Designing a nanobody against Cadherin-19

A tyrosine, with a fatty ring and a polar tip, sits among isoleucines and acidic side chains on one face of human Cadherin-19. Our target is a cadherin domain of this protein, and our binder is a nanobody. Every structure and outcome here is computed rather than measured, with each swap's effect inferred from a predicted interface.

Target sequence: GWVWNQFFVPEEMNTTSHHIGQLRSDLDNGNNSFQYKLLGAGAGSTFIIDERTGDIYAIQKLDREERSLYILRAQVIDIATGRAVEPESEFVIKVSDINDNEPKF

Starting nanobody: QVQLVESGGGLVQAGDSLRVSCAGSGFTLSDYLLGWFRQAPGKEREFVASIFGPNVTNYADSVRGRFTISRDNAESMMYLQMNSLKPEDTAVYYCAASSDLKANIYDEEGYEYWGQGTQVTVSS

Predicted structure:
Amino acid sequence: GWVWNQFFVPEEMNTTSHHIGQLRSDLDNGNNSFQYKLLGAGAGSTFIIDERTGDIYAIQKLDREERSLYILRAQVIDIATGRAVEPESEFVIKVSDINDNEPKF
Amino acid sequence: QVQLVESGGGLVQAGDSLRVSCAGSGFTLSDYLLGWFRQAPGKEREFVASIFGPNVTNYADSVRGRFTISRDNAESMMYLQMNSLKPEDTAVYYCAASSDLKANIYDEEGYEYWGQGTQVTVSS
Repeated sequence: GWVWNQFFVPEEMNTTSHHIGQLRSDLDNGNNSFQYKLLGAGAGSTFIIDERTGDIYAIQKLDREERSLYILRAQVIDIATGRAVEPESEFVIKVSDINDNEPKF
Repeated sequence: QVQLVESGGGLVQAGDSLRVSCAGSGFTLSDYLLGWFRQAPGKEREFVASIFGPNVTNYADSVRGRFTISRDNAESMMYLQMNSLKPEDTAVYYCAASSDLKANIYDEEGYEYWGQGTQVTVSS
């Protein structure tokens, strides 16, 4: 199954790419047999996934006043067979305040 | 002034390997999203591969496992290593760069700067 937690990305980051987290299947043993894909608004433009590792990066400066939440979809495909390894799953990236020191519940 | 110049294209046989290169000037490669596109005769320009940040790479389905994108930031070079070439890989190959992505990494509209292209021809 999918292994991930809710993702948070700070608004108004520096201009360098920012690692925000990783989507992965618990069936992935690190042998590069899987391809991870992002879908939805912001996929491939605001957020880019490393197709081999499932690591997600924000590559544009985010503005919480403009958009505080991105709903994306994840796919993982077996490269050799072209078949889905997991059902397509929806997940959320939340844009947080620059200094978000509040406890998370 | 950002400039991109491709080189290394040529005529090869099916099954051969070929590496095309892209020399960049006027910018720092590591600060840019970089990509390869290709245009076959009678077809629209299509995405091949992209690289950015800490070597995050993406590939078109048709080339995954055969092509490898890489870059040398110190030499301001980007490369596309093409293995197991097929006649359907025949195209003009273009390098592209963007500091401010206008669309997504898979669309030519997302890239600001383009080279003039290098021809790759794969005979059967």

Numbering runs sequentially along each chain, without an antibody scheme. That tyrosine is the target's Tyr57, and the nanobody's CDR2 loop rests on it through Phe52, Pro54 and Val56. The nanobody's CDR3 meets the target's Gly44, Ser45 and Ile48, while its framework Arg64 reaches the target's Gln35 and Glu51. All swaps are in the nanobody.

1. Up, down or flat: predicted binding after p.Phe52Ile? Result: Down. Phe52 in CDR2 lies against the target's Ser17, Ile48, Tyr57 and Ile59, and with isoleucine the model cannot place the binder reliably. A smaller, branched side chain probably covers this broad patch less well than a ring. We keep the starting design.

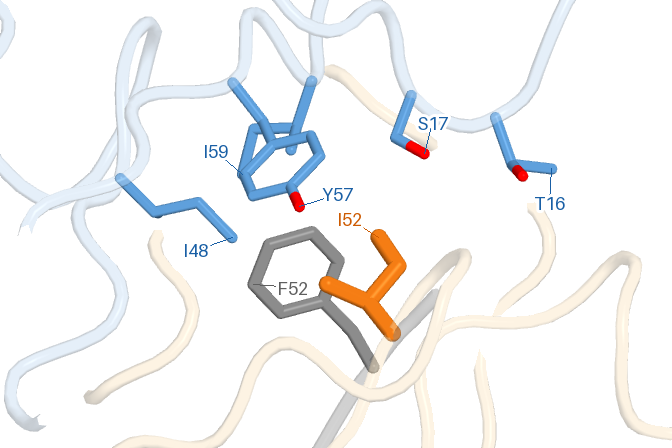
The p.Phe52Ile swap beside the target's Ser17, Ile48, Tyr57 and Ile59, with the old side chain gray, the new one orange and target residues blue. These views use one predicted model apiece and draw its polar contacts as dashes; the text goes by what most predictions agree on, which may be fewer bonds.

2. Imagine the starting design with p.Phe52Ser + p.Gly53Ala. How would its affinity compare? Result: Much lower, by prediction, and both are dropped. No dependable pose emerges. Serine gives up the ring's hydrophobic surface, which fits trial 1, but alanine adds a methyl group where the binder grazes the target's Ser17, and either could contribute.

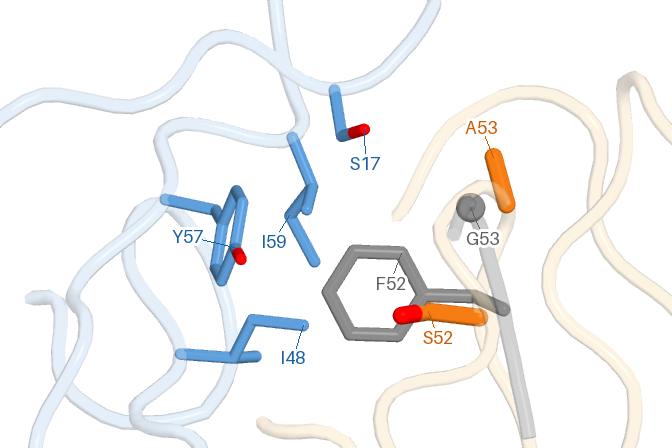
The p.Phe52Ser + p.Gly53Ala swaps near the target's Ser17, Ile48, Tyr57 and Ile59.

3. Might p.Leu29Ile + p.Asn58Gln + p.Ala103Gly be expected to bind more poorly? Result: No, binding should be similar, and the starting design stays. CDR1 position 29 makes no lasting contact either way, and CDR3 position 103 stays peripheral. In CDR2, Gln58 settles against the target's Ile48, which Asn58 only brushes, while the binder's Asn104 leaves the target's Gly44. These small shifts may cancel.

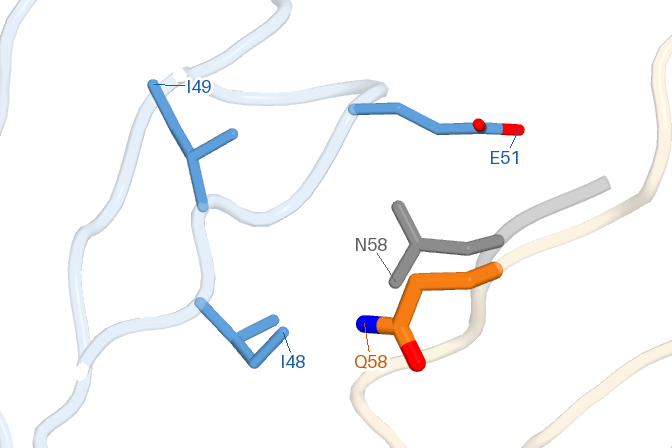
The p.Asn58Gln swap with the target's Ile48, Ile49 and Glu51.

4. Does p.Asn104Arg + p.Ile105Leu compromise binding? Result: Yes, binding is predicted to suffer, so neither is kept. In CDR3, Asn104 rests on the target's Gly44 and Ser45, while Ile105 forms a backbone hydrogen bond with Gly44 and leans on the target's Ile48. The variant's placement is uncertain, and we cannot separate the added charge from the altered branching.

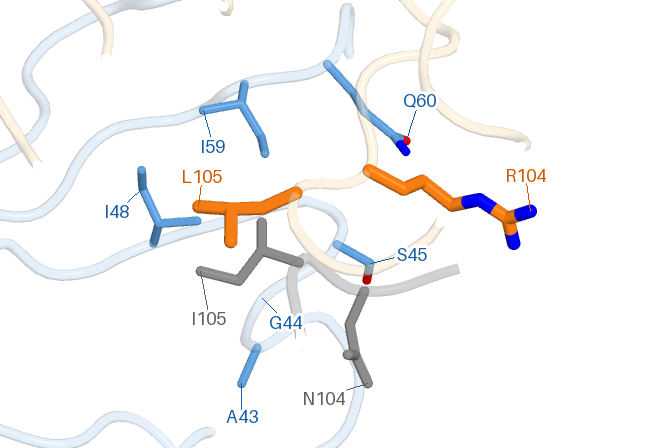
The p.Asn104Arg + p.Ile105Leu swaps near the target's Gly44, Ser45 and Ile48.

5. Does p.Asn58Arg give better affinity than the best design so far? Result: No, far poorer predicted affinity, and it is discarded. Asn58 only skims the target's Ile48, Ile49 and Glu51, yet arginine leaves no convincing pose. Since glutamine is tolerated in trial 3, arginine's charge or extra bulk is the likely problem.

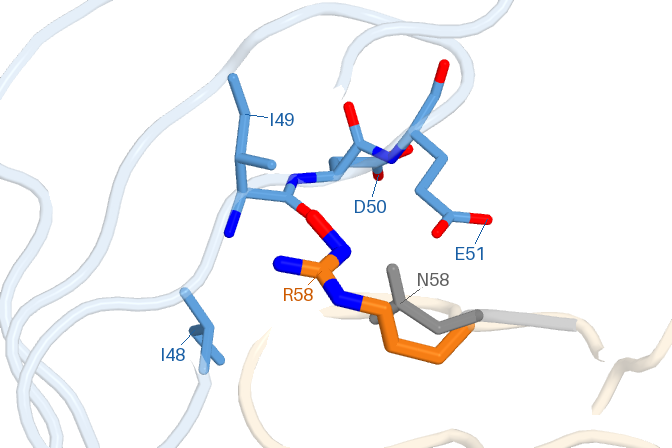
The p.Asn58Arg swap beside the target's Ile48, Ile49, Asp50 and Glu51.

6. Up, down or flat: modelled binding after p.Asp100Pro? Result: Up, and this becomes the best design so far. Asp100 in CDR3 has no stable contact, and proline only grazes the target's Gln60, while the binder's Leu101 and Asn104 leave the target's Ser45. Proline may help by restraining the loop or removing a charge; its own contacts hardly explain the gain.

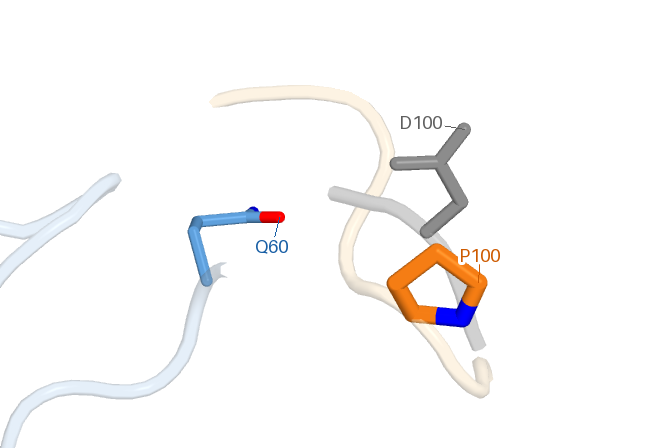
The p.Asp100Pro swap near the target's Gln60.

7. Suppose we add p.Pro54Met + p.Leu101Tyr + p.Tyr106Asn. How would affinity compare? Result: Much lower predicted affinity, and none is retained. Before the swaps, Pro54 in CDR2 sits on the target's Tyr57. In CDR3, Leu101 meets the target's Ile59 and bonds through its backbone to Gln60, and Tyr106 brushes the target's Gly44. Afterwards no pose is trustworthy, and no single swap can be blamed.

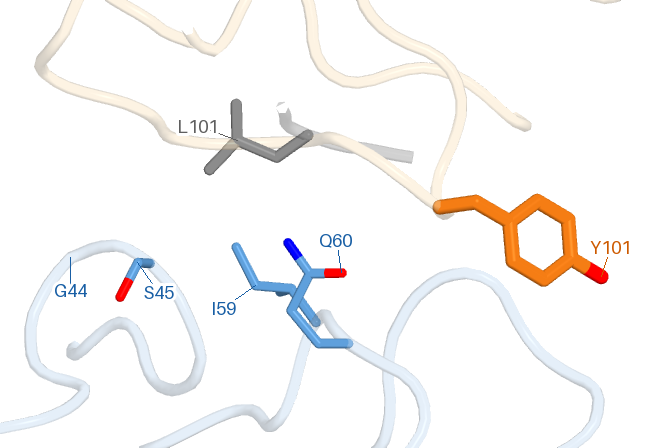
The p.Leu101Tyr swap, laid onto the earlier design's pose, with the target's Gly44, Ser45, Ile59 and Gln60.

8. Might p.Val56Pro be expected to weaken binding? Result: Yes, poorer binding is expected, so valine stays. Proline keeps valine's contacts with the target's Asp50 and Tyr57 and adds Ile48, but the binder's Phe52 comes away from Tyr57. In this version of CDR2, a stiffer backbone may cost a neighbour more than it gains.

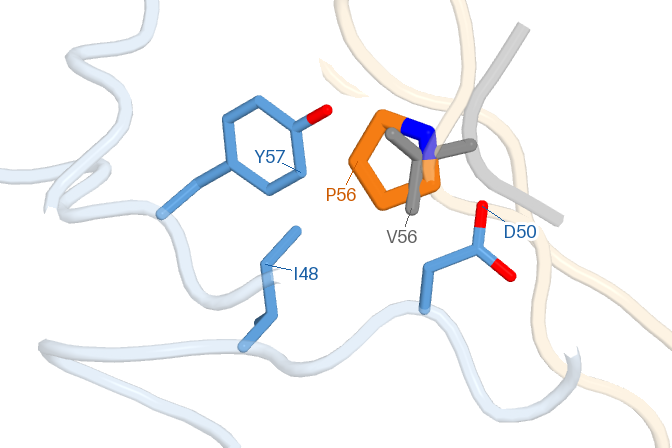
The p.Val56Pro swap against the target's Ile48, Asp50 and Tyr57.

9. Does p.Ile105Leu alone compromise binding? Result: No, predicted binding is intact, though no better, and isoleucine stays. Both residues make the backbone bond with the target's Gly44 and lie against Gly44 and Ile48. This casts suspicion on Arg104 in trial 4, although that trial lacks Pro100.

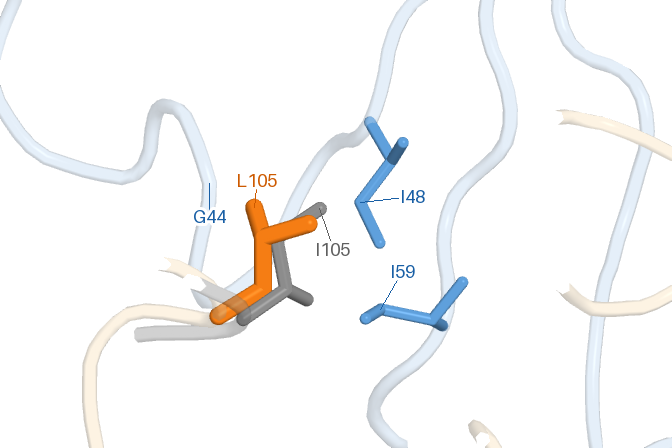
The p.Ile105Leu swap beside the target's Gly44, Ile48 and Ile59.

10. Does p.Tyr59Ser + p.Asn104Arg improve affinity? Result: Yes, far better predicted affinity, and both go forward. The binder's Ser59 in CDR2 keeps tyrosine's backbone bond to the target's Glu51, adds one to Gln35, and offers Glu51 its hydroxyl. The binder's Thr57 now bonds to Glu51 through both backbone and side chain, though its Arg64 loses the salt bridge there and its Phe52 leaves the target's Ser17 and Tyr57. Arg104 gives up asparagine's bond to the target's Ala43 and makes only glancing contact. The contacts suggest that a small serine lets CDR2 draw closer, but neither swap is tested alone.

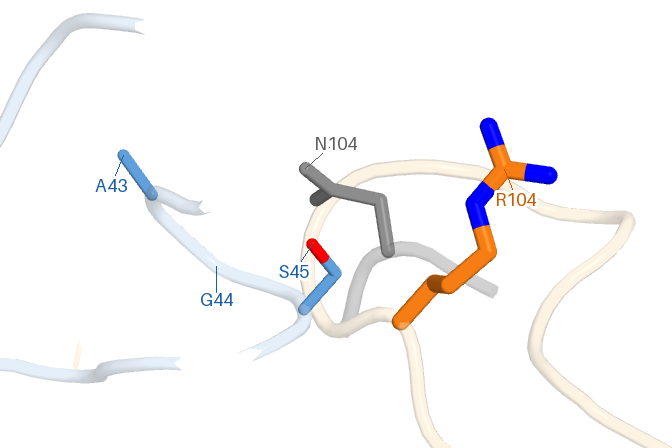
The p.Asn104Arg swap near the target's Ala43, Gly44 and Ser45.

11. Up, down or flat: predicted binding after p.Ser59Lys? Result: Down, so serine stays. Lysine keeps the backbone bonds to the target's Gln35 and Glu51 and trades the hydroxyl's hydrogen bond for a salt bridge with Glu51. That bridge may not repay the cost of confining a long, flexible side chain.

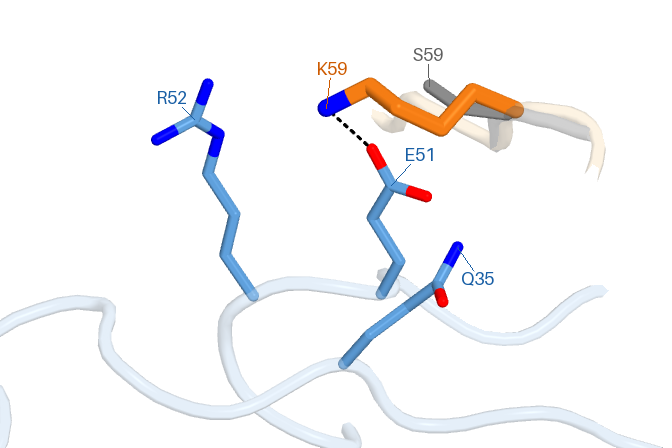
The p.Ser59Lys swap with the target's Gln35, Glu51 and Arg52.

12. Imagine the best design so far with p.Gly53Leu + p.Val56Pro + p.Ser98Thr. How would its affinity compare? Result: Higher, by prediction, and all three are adopted. Leu53 makes a backbone bond to the target's Ser17, which glycine only brushes. The binder's Phe52 regains Ser17, and its Pro100 settles on the target's Ile59. Pro56 meets the target's Ile48, Asp50 and Tyr57, as valine does, and CDR3 position 98 stays off the interface. The credit cannot be divided, but a proline that hurts in trial 8 is acceptable in this company.

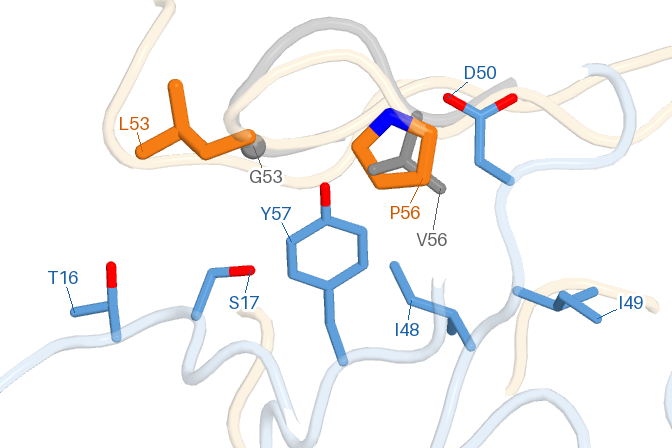
The p.Gly53Leu + p.Val56Pro swaps near the target's Ser17, Ile48, Asp50 and Tyr57.

13. Might p.Leu33Ser + p.Asn58Asp be expected to bind more poorly? Result: Yes, much poorer binding is expected, and both are dropped. By now Asn58 hydrogen-bonds to the backbone of the target's Ile49. Aspartate loses that bond and gains a salt bridge with the target's Lys37, but sits near the like-charged Glu51. In CDR1, Ser33 loses leucine's light touch on the target's Ile59, which the binder's Pro100 also leaves. Repulsion is plausible, though either swap may matter.

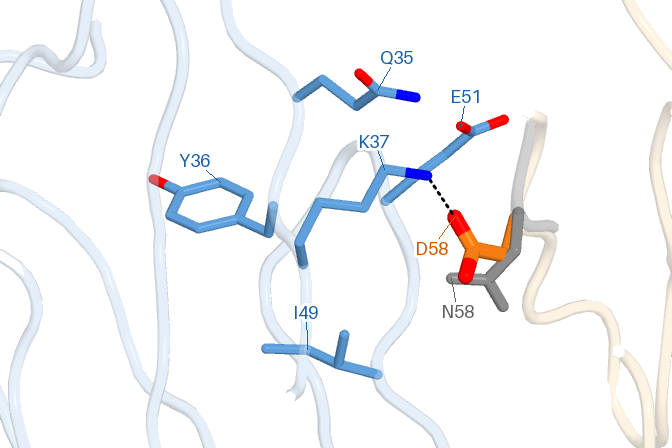
The p.Asn58Asp swap among the target's Gln35, Lys37, Ile49 and Glu51.

14. Does p.Asn55Val + p.Leu101Lys + p.Ile105Val compromise binding? Result: Yes, modelled binding weakens, and none is kept. Val55 in CDR2 gains contact with the target's Asp50, and position 101 stays marginal. The shorter Val105 keeps its bond to the target's Gly44 but no longer reaches Ile48. The binder's Phe52 and Leu53 also leave the target's Ser17, so the loss may have several sources.

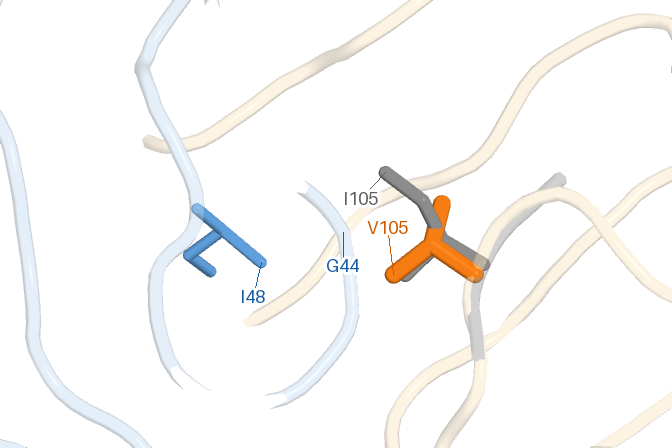
The p.Ile105Val swap beside the target's Gly44 and Ile48.

15. Does p.Pro56Gly + p.Thr57Arg give better affinity? Result: No, poorer predicted affinity, so neither goes forward. Glycine gains a backbone bond to the target's Asp50 but forfeits proline's packing against Ile48, Asp50 and Tyr57. The binder's Arg57 keeps the backbone pairing with the target's Glu51, loses threonine's side-chain bond and forms no salt bridge. Its Phe52, Leu53 and Pro54 lose contacts too, suggesting a looser CDR2.

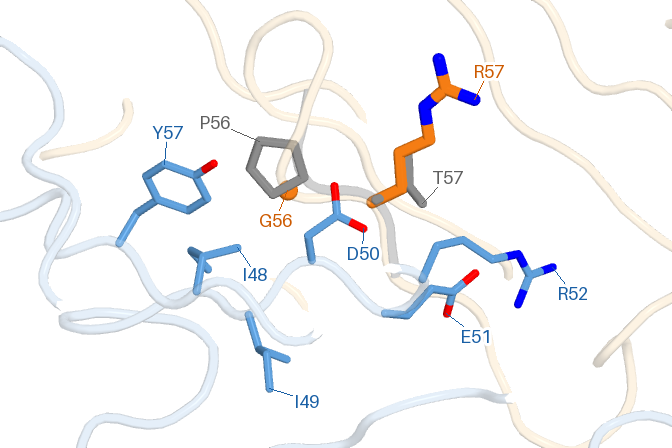
The p.Pro56Gly + p.Thr57Arg swaps near the target's Ile48, Asp50, Glu51 and Tyr57.

16. Up, down or flat: computed binding after p.Leu53Phe? Result: Flat, and leucine stays. Both residues bond to the target's Ser17 through the backbone, which probably explains why the ring adds nothing.

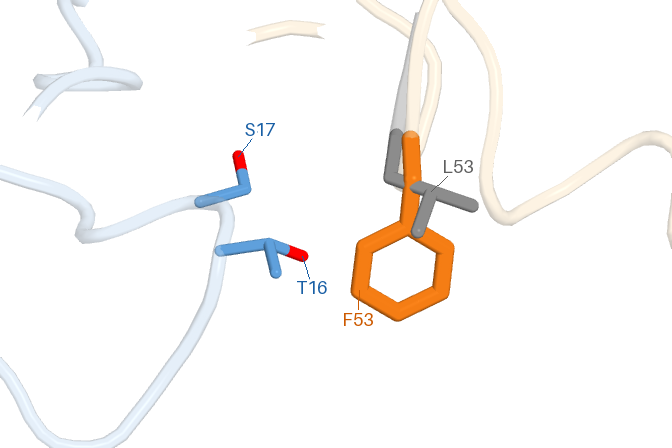
The p.Leu53Phe swap beside the target's Thr16 and Ser17.

17. Suppose we make p.Asn58Arg + p.Ser59Asp + p.Arg104Lys. How would affinity compare? Result: Much lower predicted affinity, and all are discarded. The model finds no reliable placement. Arg58 replaces the amide that bonds to the target's Ile49, and Asp59 would put an acid beside the target's Glu51. Lys104 conserves a peripheral charge and seems the least likely cause.

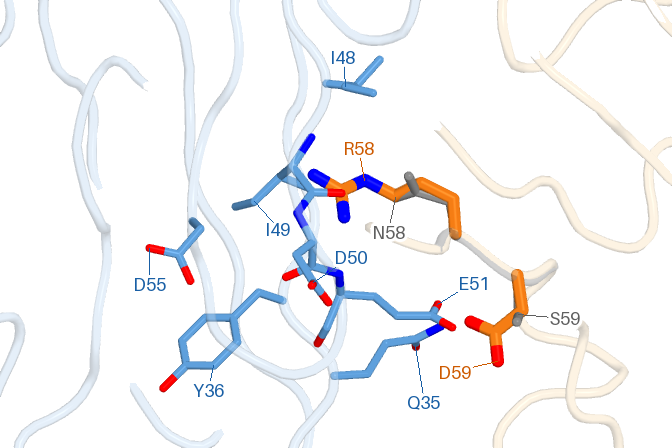
The p.Asn58Arg + p.Ser59Asp swaps, laid onto the earlier design's pose, near the target's Gln35, Ile49, Asp50 and Glu51.

18. Might p.Asn58Arg alone be expected to weaken the best design so far? Result: Yes, much poorer binding is expected, and asparagine stays. Again there is no credible pose, so this swap could account for trial 17 by itself. Arginine may be too large where asparagine meets the backbone of the target's Ile49, and the target's nearby Lys37 could repel it.

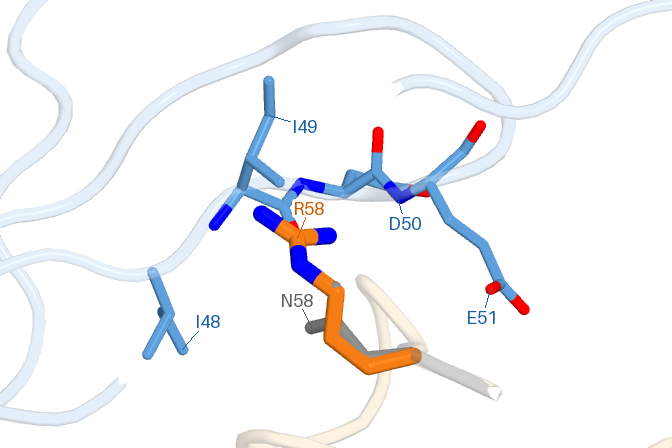
The p.Asn58Arg swap, laid onto the earlier design's pose, with the target's Ile48, Ile49, Asp50 and Glu51.

The overall best design comes from trial 12 and carries p.Gly53Leu + p.Val56Pro + p.Tyr59Ser + p.Ser98Thr + p.Asp100Pro + p.Asn104Arg. It is predicted to bind far better than the start, with a confidently modelled interface.

Final nanobody: QVQLVESGGGLVQAGDSLRVSCAGSGFTLSDYLLGWFRQAPGKEREFVASIFLPNPTNSADSVRGRFTISRDNAESMMYLQMNSLKPEDTAVYYCAATSPLKARIYDEEGYEYWGQGTQVTVSS

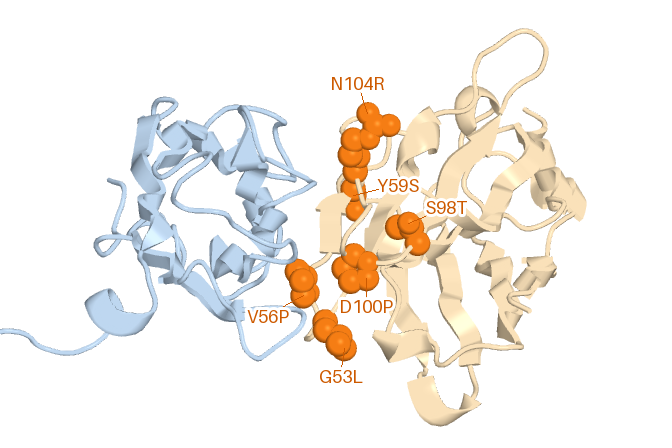
The whole final complex, with the target pale blue, the binder pale orange and side chains that differ from the start as orange spheres.

What does this target want? The predictions favor a CDR2 that covers the patch around the target's Ile48, Tyr57 and Ile59, with an aromatic ring at binder position 52 and compact nonpolar residues at 54 and 56; proline's value at 56 depends on context. Position 53 contributes its backbone and accepts leucine or phenylalanine. Along the target's Ile49 and Glu51, the predictions favor small, neutral hydrogen-bonding residues: the binder's Thr57, Asn58 and Ser59. Framework Asp61 pairs with the target's Lys37 and Arg64 rests on its Gln35, Ile77 and Ile79, though neither is varied here.

In CDR3, the predictions favor proline at 100 and accept isoleucine or leucine at 105, which bonds to the target's Gly44 and reaches its Ile48. They argue against shrinking Phe52, stripping the side chain from 56, or putting charges at 57 to 59, especially arginine at 58, although several of those swaps are seen only in combination. Even beside the target's acidic Glu51, a new salt bridge is no promise of better predicted binding.